Redesigning a minibinder against a Flavobacteriales transferase

The target is a transferase from unclassified Flavobacteriales, possibly a single domain of the protein.

Target sequence: MSKDTESKKKYGVRRLINKILQAIAKSSFLSGYMRARIQKLRGVHFDNVGTVFLGEDIIIDGICPSNVSIGDRCIITSGTKILTHFLDTESLSDHADYHFRFYVGKVVIENDVFIGMNCVIAKPVTIGKGAIIGANVVVTKDVPAGAVMVGSSAVNIKNFG

Starting minibinder: GDDDDEEILDVIIDILEALLKAMERSDEDDEEIVSAIMRAIRAGRFVIAGRIDRAIDYAQAILSYDGLSPQIRRLARRLLAQLRRARRRQRRRQ

Backbone model:
């Protein structure tokens, strides 16, 4: 078996284990601290994992979980998704055969960050120390330390009666 | 109850961490290491489900591998001891 073929097989097994661990990390019967420990097993970087609380149904993209760093005392609440690979829009073609190119990038969540439910970290970003991200926010740019980020509120367009 | 499950799950996570490090240091896939990882995962699932007898089966199966490090074997024996204690408590409630 060639070295390249052996590396692909080893990568495939690790990817399978990573997917299984992601499925386990979603479990509601684990504590949030246990869910963080499982993400550390998947390769996510923590300085002090015992201080981090992860809600249920959190998805950390399995392509390169080692590109995610989470600081001390963070709370990331249920349903939040963190990407580690991103579409390269600079390489898109006008040709009939549409080519998508992806790159990996880093997501850094600094100490004391709170991330609300059902957020999406959709770009390589740094979320600064002490930032508060409201529910249902799509983060595409760095968030300054201490910032409070909110998403769109409901808009009433019609009442019946 | 929930405190006991967390202690057992902590040991299972310690076993998984050691096994994953061993797998990363190998130039080839080690079928014993991969199988031990899967058995540790299954043991954890059965602990969560309250199926302690099944968790014991998978923990014992980890110890059947001759190629595991002494550290991993010690952790697996600690896991078995905790599972057997949990089984005794479960049986007293029945």
């Amino acid at each position: 078996m060639s070295k390249d073929t052996e590396s692909k097989k080893k990568y495939g097994v690790r990817r399978l284990i990573n997917k299984i661990l992601q499925a386990i990390a979603k479990s509601s019967f684990l504590s949030g601290y246990m869910r963080a420990r499982i993400q550390k097993l998947r390769g996510v970087h923590f300085d002090n994992v015992g201080t981090v609380f992860l809600g249920e149904d959190i998805i950390i993209d399995g392509i390169c979980p080692s590109n995610v760093s989470i600081g001390d005392r963070c709370i990331i609440t249920s349903g939040t998704k963190i990407l580690t690979h991103f579409l390269d829009t600079e390489s898109l073609s006008d040709h009939a055969d549409y080519h998508f190119r992806f790159y990996v990038g880093k997501v850094v969540i600094e100490n004391d960050v709170f991330i609300g439910m059902n957020c999406v970290i959709a770009k390589p970003v740094t979320i600064g120390k002490g930032a508060i991200i409201g529910a249902n926010v799509v983060v595409t740019k760095d968030v300054p330390a201490g910032a409070v980020m909110v998403g769109s509120s409901a808009v009433n367009i019609k009442n019946f009666g | 109850g929930d405190d006991d499950d967390e202690e057992i799950l902590d040991v299972i996570i310690d076993i998984l961490e050691a096994l994953l490090k061993a797998m990363e240091r190998s130039d080839e896939d080690d079928e014993e290491i991969v199988s031990a990882i899967m058995r540790a995962i299954r043991a954890g699932r059965f602990v969560i489900a309250g199926r302690i007898d099944r968790a014991i089966d998978y923990a014992q199966a980890i110890l059947s591998y001759d190629g595991l490090s002494p550290q991993i074997r010690r952790l697996a024996r600690r896991l078995l001891a905790q599972l057997r204690r949990a089984r005794r408590r479960q049986r007293r409630r029945q």

All structures and binding effects described here are inferred by computation, not observed in experiments.

1. Round one tries I13Y/E24D, and predicted affinity falls. In the starting design, the binder's Ile13, on its first helix, rests against target Arg37 and Leu41, while binder Glu24 only grazes target Lys10 and Arg14. The variant cannot be placed reliably on the target. Tyrosine may be too bulky for the isoleucine's spot, though either substitution could be responsible.

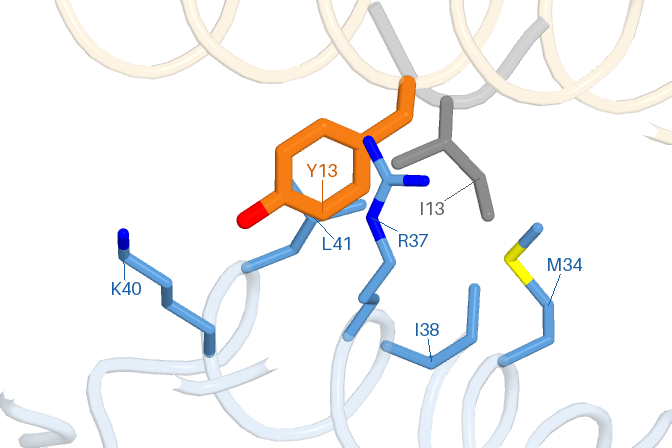
I13Y beside target Met34, Arg37, Ile38, Lys40 and Leu41, with the old side chain in gray, the new one in orange and target residues in blue. These views use one predicted model apiece and draw its polar contacts as dashes; the text counts only contacts that most of the models share.

2. E6K/E17D leaves predicted binding about the same. On the first helix, binder Lys6 lies against target Met34, which the glutamate only brushed. Binder Asp17 keeps the contact with target Leu41 and the negative charge, despite being a carbon shorter. The starting design remains the incumbent.

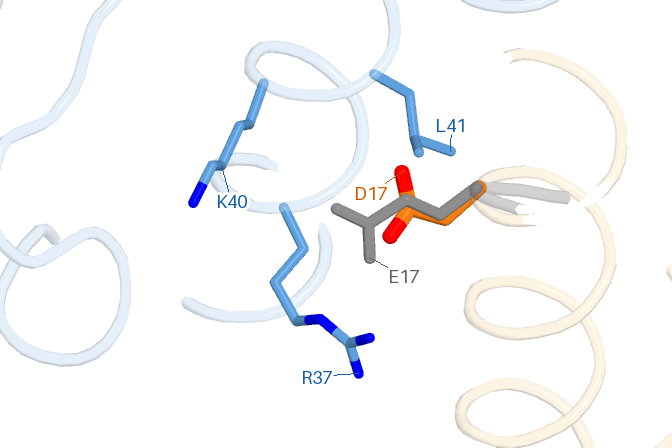
E17D with target Arg37, Lys40 and Leu41.

3. The calculation disfavors E17V/E24Q/D29I. Binder Glu17 leans on target Leu41, Glu24 sits at the fringe of the interface, and Asp29, in the loop after the first helix, just reaches target Lys9. All of these acids lie near positively charged target side chains, so removing them together may weaken the attraction. With no dependable model of the complex, their effects cannot be separated.

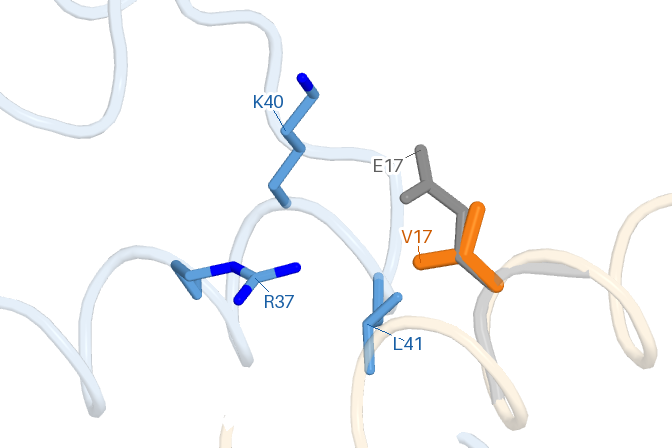
E17V laid onto the earlier design's pose, near target Arg37, Lys40 and Leu41.

4. With D14N/E28Q, predicted binding is weaker. Binder Asp14, on the first helix, forms a salt bridge with target Arg37, whereas Glu28 in the loop makes no lasting contact. Asparagine keeps the size of aspartate but lacks its charge. Losing the bridge is therefore the likelier cause, although the substitutions come together and the variant's binding position is uncertain.

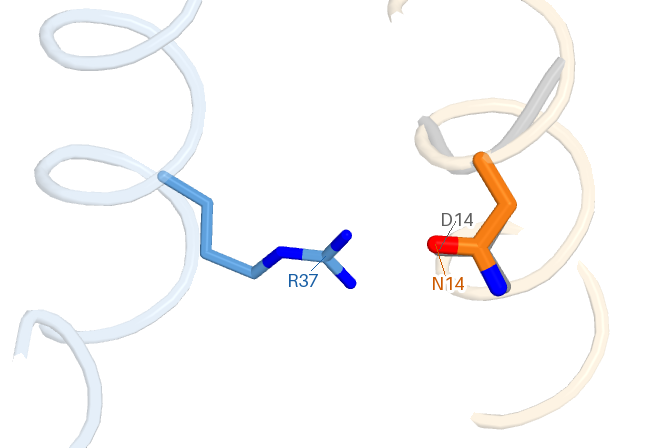
D14N overlaid on the earlier design's pose, with target Arg37.

5. I13F, on its own, ranks lower. The binder trades the isoleucine lying against target Arg37 and Leu41 for a flat, rigid ring, and no trustworthy bound arrangement emerges. Phenylalanine is thoroughly hydrophobic, so the trouble is probably size or shape. This also suggests that the tyrosine in round one need not have suffered from its hydroxyl.

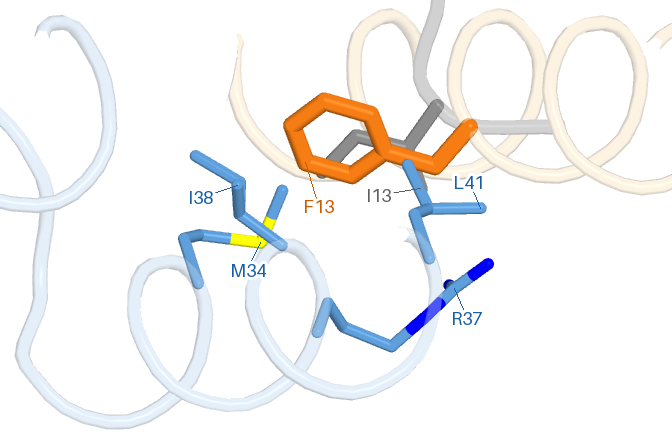
I13F among target Met34, Arg37, Ile38 and Leu41.

6. I13W is predicted to diminish binding. Tryptophan is larger still, and again the binder finds no well-defined position. Every aromatic tried here has now appeared in a lower-ranked design, which suggests that the space by target Arg37 and Leu41 suits a compact aliphatic side chain. The incumbent keeps Ile13.

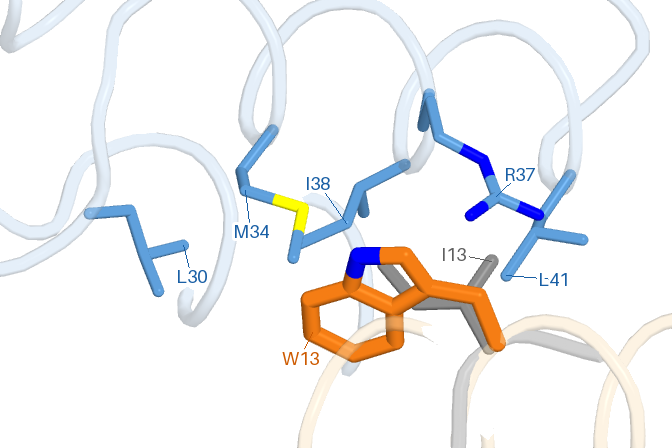
I13W set onto the earlier design's pose, with target Leu30, Met34, Arg37, Ile38 and Leu41.

7. Next comes D10W, and predicted affinity rises. Binder Asp10, a helical turn before Ile13, touched target Met34 and formed a salt bridge with Arg37. Tryptophan gives up that bridge but spreads over target Tyr33, Met34 and Arg37, a patch whose ring, sulfur-containing chain and flat charged group all make good partners for an indole. Elsewhere, binder Glu17 gains a salt bridge with target Arg37, and binder Leu16 loses touch with target Leu41. The broader coverage plausibly explains the gain, and D10W joins the incumbent.

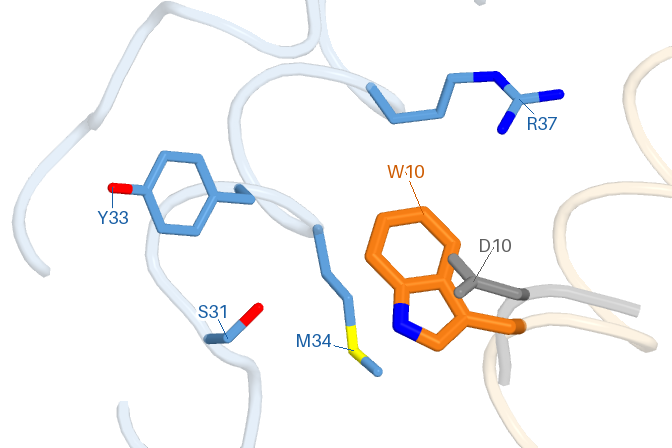
D10W with target Ser31, Tyr33, Met34 and Arg37.

8. E17R/I37L ranks far lower. In the incumbent, binder Glu17 pairs with target Arg37 and rests on Leu41, while binder Ile37, on the second helix, meets target Ile17. An arginine at 17 would put like charges side by side where a salt bridge stood. That seems more disruptive than exchanging isoleucine for its isomer, but neither is tested alone and the modelled complex is unreliable.

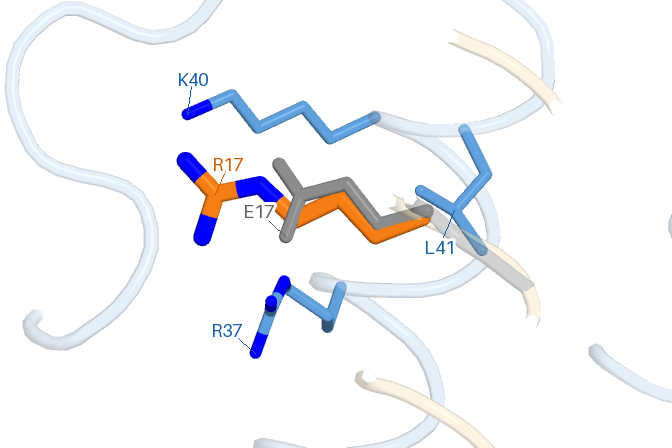
E17R superimposed on the earlier design's pose, beside target Arg37, Lys40 and Leu41.

9. Predicted binding weakens with W10E/I48M. Binder Glu10 only skims target Met34 and Arg37, leaving the Tyr33 contact behind, and neighboring binder Leu9 loses its contact with Met34. On the second helix, Met48 touches target Phe29 just as the isoleucine did. The contacts thus point toward the missing tryptophan, with an acid apparently a poor replacement for its surface.

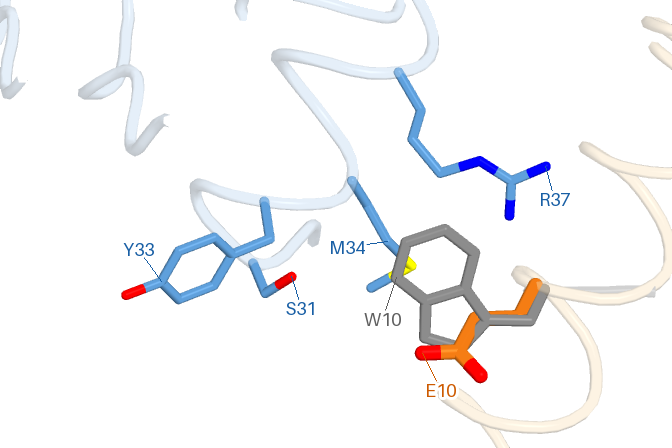
W10E near target Ser31, Tyr33, Met34 and Arg37.

10. E17L/I48V is strongly disfavored by the calculation. Leucine at binder position 17 could in principle still meet target Leu41, but it cannot form the salt bridge with Arg37. Valine at 48 shortens the side chain that reaches target Phe29. Either loss could matter, and there is no credible bound structure to decide between them.

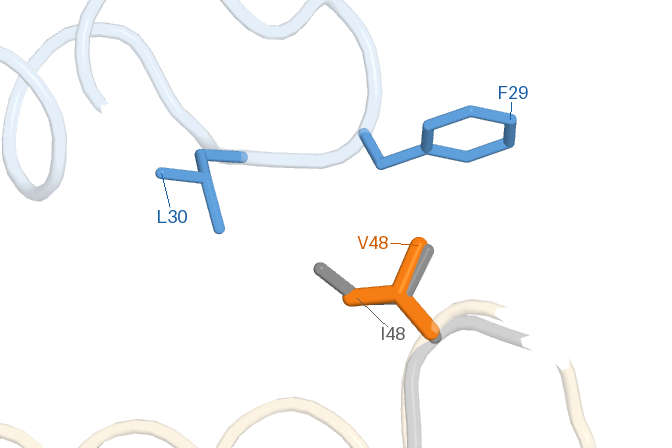
I48V laid onto the earlier design's pose, with target Phe29 and Leu30.

11. D29L/R45I/I48M is predicted to boost binding greatly. In the incumbent's loop, Asp29 forms a salt bridge with target Lys9. Leu29 instead nestles against target Lys9, Lys10 and Val13, and its backbone makes a hydrogen bond to target Glu6. Lysines have long hydrocarbon stems, so even this charged patch can accommodate a greasy side chain. On the second helix, Met48 reaches target Leu30 as well as Phe29, while position 45 makes no persistent contact before or after. Binder Ile13 also picks up target Ile38. The loop shows the largest change in contacts, but credit belongs to the set, and all three substitutions are carried forward.

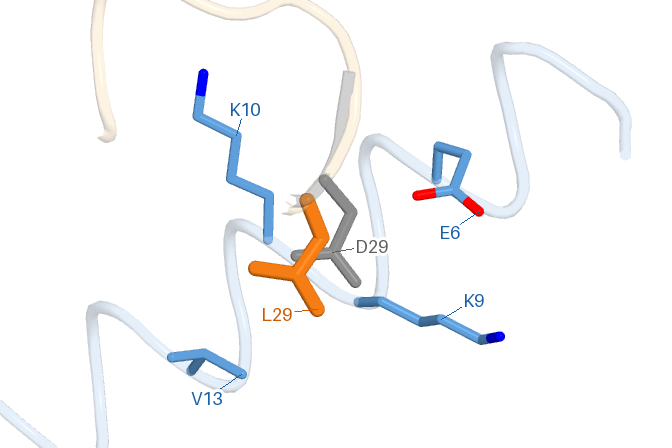
D29L with target Glu6, Lys9, Lys10 and Val13.

12. Predicted affinity falls steeply with L20P/I41V/M48S. Binder Leu20 lies against target Arg14, Ile17 and Leu41, binder Ile41 against target Ile20, and binder Met48 against target Phe29 and Leu30. Proline is liable to distort the first helix, while valine and serine remove hydrophobic bulk from the second. The variant has no convincing placement, and any of these changes could contribute.

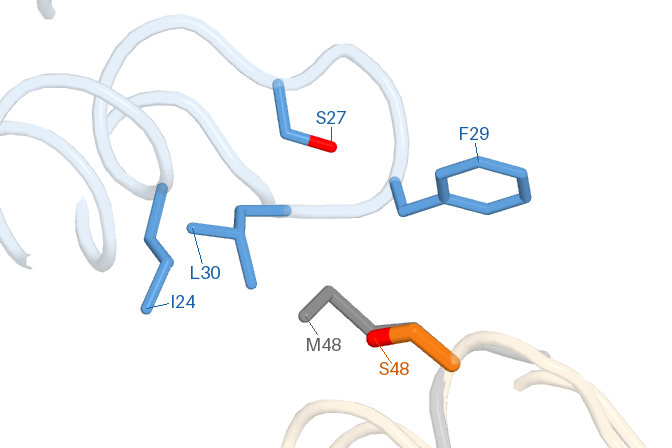
M48S overlaid on the earlier design's pose, near target Ile24, Ser27, Phe29 and Leu30.

13. I37V ranks about level with the incumbent. The binder's valine still touches target Ile17, so the methyl group it lacks appears to matter little. Ile37 stays.

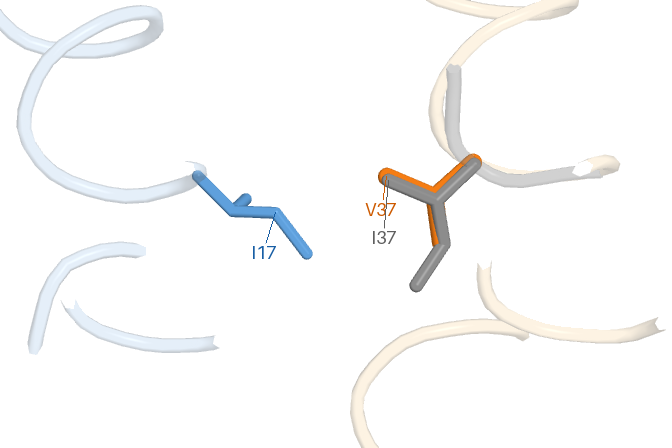
I37V beside target Ile17.

14. The calculation favors I41M/G44M. On the binder's second helix, Ile41 met only target Ile20, whereas the longer, more flexible Met41 extends across target Ile17, Ile20, Leu21 and Ile24. Met44 lightly brushes target Ile24, Leu30 and Ile38, where glycine had no regular contact, and binder Met38 gains target Leu16. Fuller coverage of this hydrophobic helix face is a likely explanation, though replacing glycine may also steady the binder's helix. Both substitutions enter the incumbent.

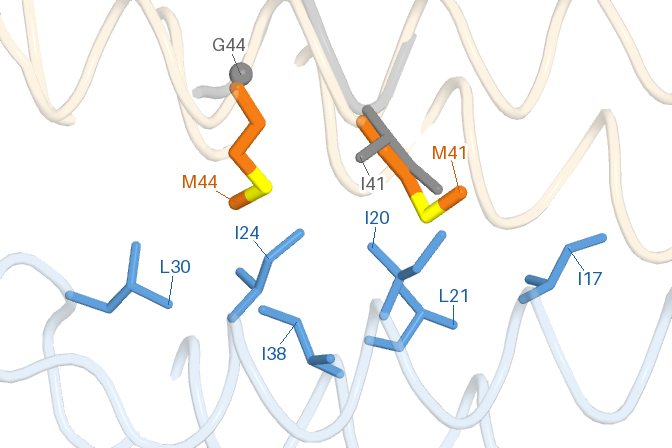
I41M and G44M with target Ile17, Ile20, Leu21, Ile24, Leu30 and Ile38.

15. S26T/L29F/M38F makes little difference to predicted affinity. In the binder's loop, Thr26 preserves the backbone hydrogen bond to target Lys10. Phe29 repeats the leucine's contacts with target Lys9, Lys10 and Val13, along with its backbone bond to Glu6. On the second helix, Phe38 adds target Ile17 and Ile20 to the methionine's contact with Leu16. The contacts do not explain why this brings no gain, and the incumbent stands.

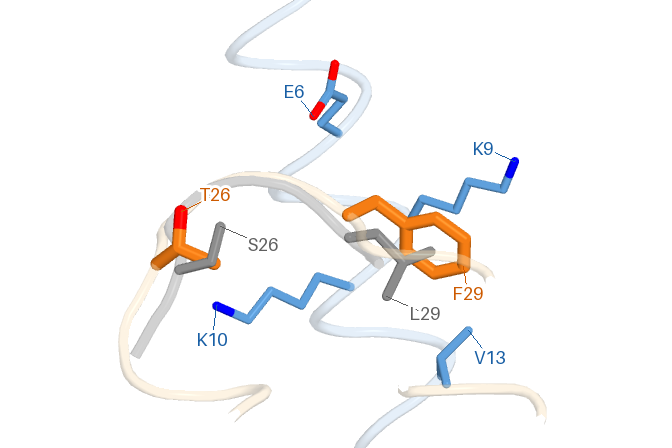
L29F and S26T with target Glu6, Lys9, Lys10 and Val13.

16. With E6R, predicted binding is essentially unchanged. Binder Glu6 now rests on target Met34, and arginine keeps that contact while adding target Ser31. Together with the lysine in round two, this suggests that charge matters little at this end of the first helix. The substitution is not kept.

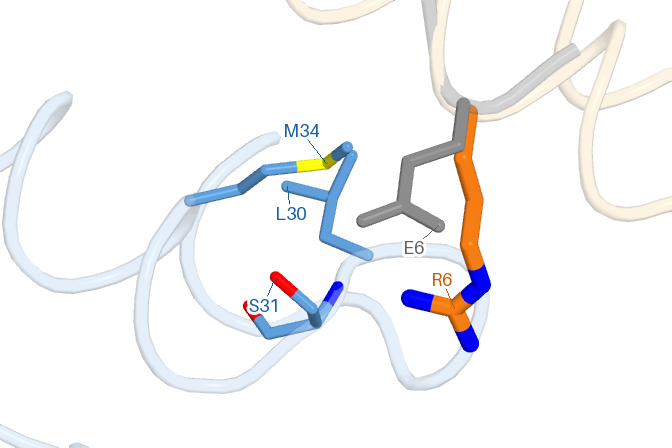
E6R near target Leu30, Ser31 and Met34.

The best design overall is the incumbent from round fourteen, which carries D10W/D29L/I41M/G44M/R45I/I48M. It ranks far higher than the starting design, and its interface is predicted with confidence.

Final minibinder: GDDDDEEILWVIIDILEALLKAMERSDELDEEIVSAIMRAMRAMIFVMAGRIDRAIDYAQAILSYDGLSPQIRRLARRLLAQLRRARRRQRRRQ

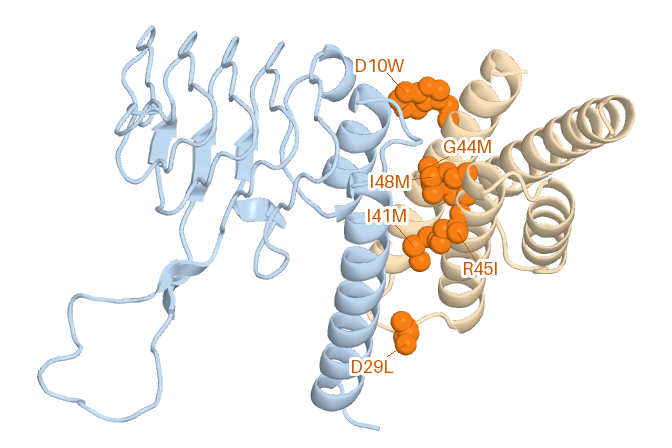
The whole final complex, with the target in pale blue, the binder in pale orange and side chains that differ from the start as orange spheres.

Along the binder's first helix, the predictions favor a large aromatic at position 10, covering target Tyr33, Met34 and Arg37, and a compact isoleucine at 13, against target Met34, Arg37 and Ile38. They also support keeping acids at 14 and 17 to pair with target Arg37, although the evidence comes from combined substitutions. In the final model, binder Leu20 meets target Leu41 and binder Glu24 forms a salt bridge with target Arg14.

Around the loop, the favored designs place leucine or phenylalanine at 29, over target Lys9, Lys10 and Val13. Backbone hydrogen bonds run from binder residues 23 and 26 to target Lys10, and from 29 to target Glu6. On the second helix, the predictions favor hydrophobic side chains with reach: Met41 across target Ile17, Ile20, Leu21 and Ile24, and Met48 on target Phe29 and Leu30. Binder Ile45 also meets target Ile24 in the final model, while positions 6, 37 and 38 appear to allow some variation.

The calculations argue most directly against aromatics at binder position 13. With less certainty, they disfavor giving up Trp10, removing or reversing the negative charges beside target Arg37, putting proline in the first helix, and shrinking the side chains at 41 and 48.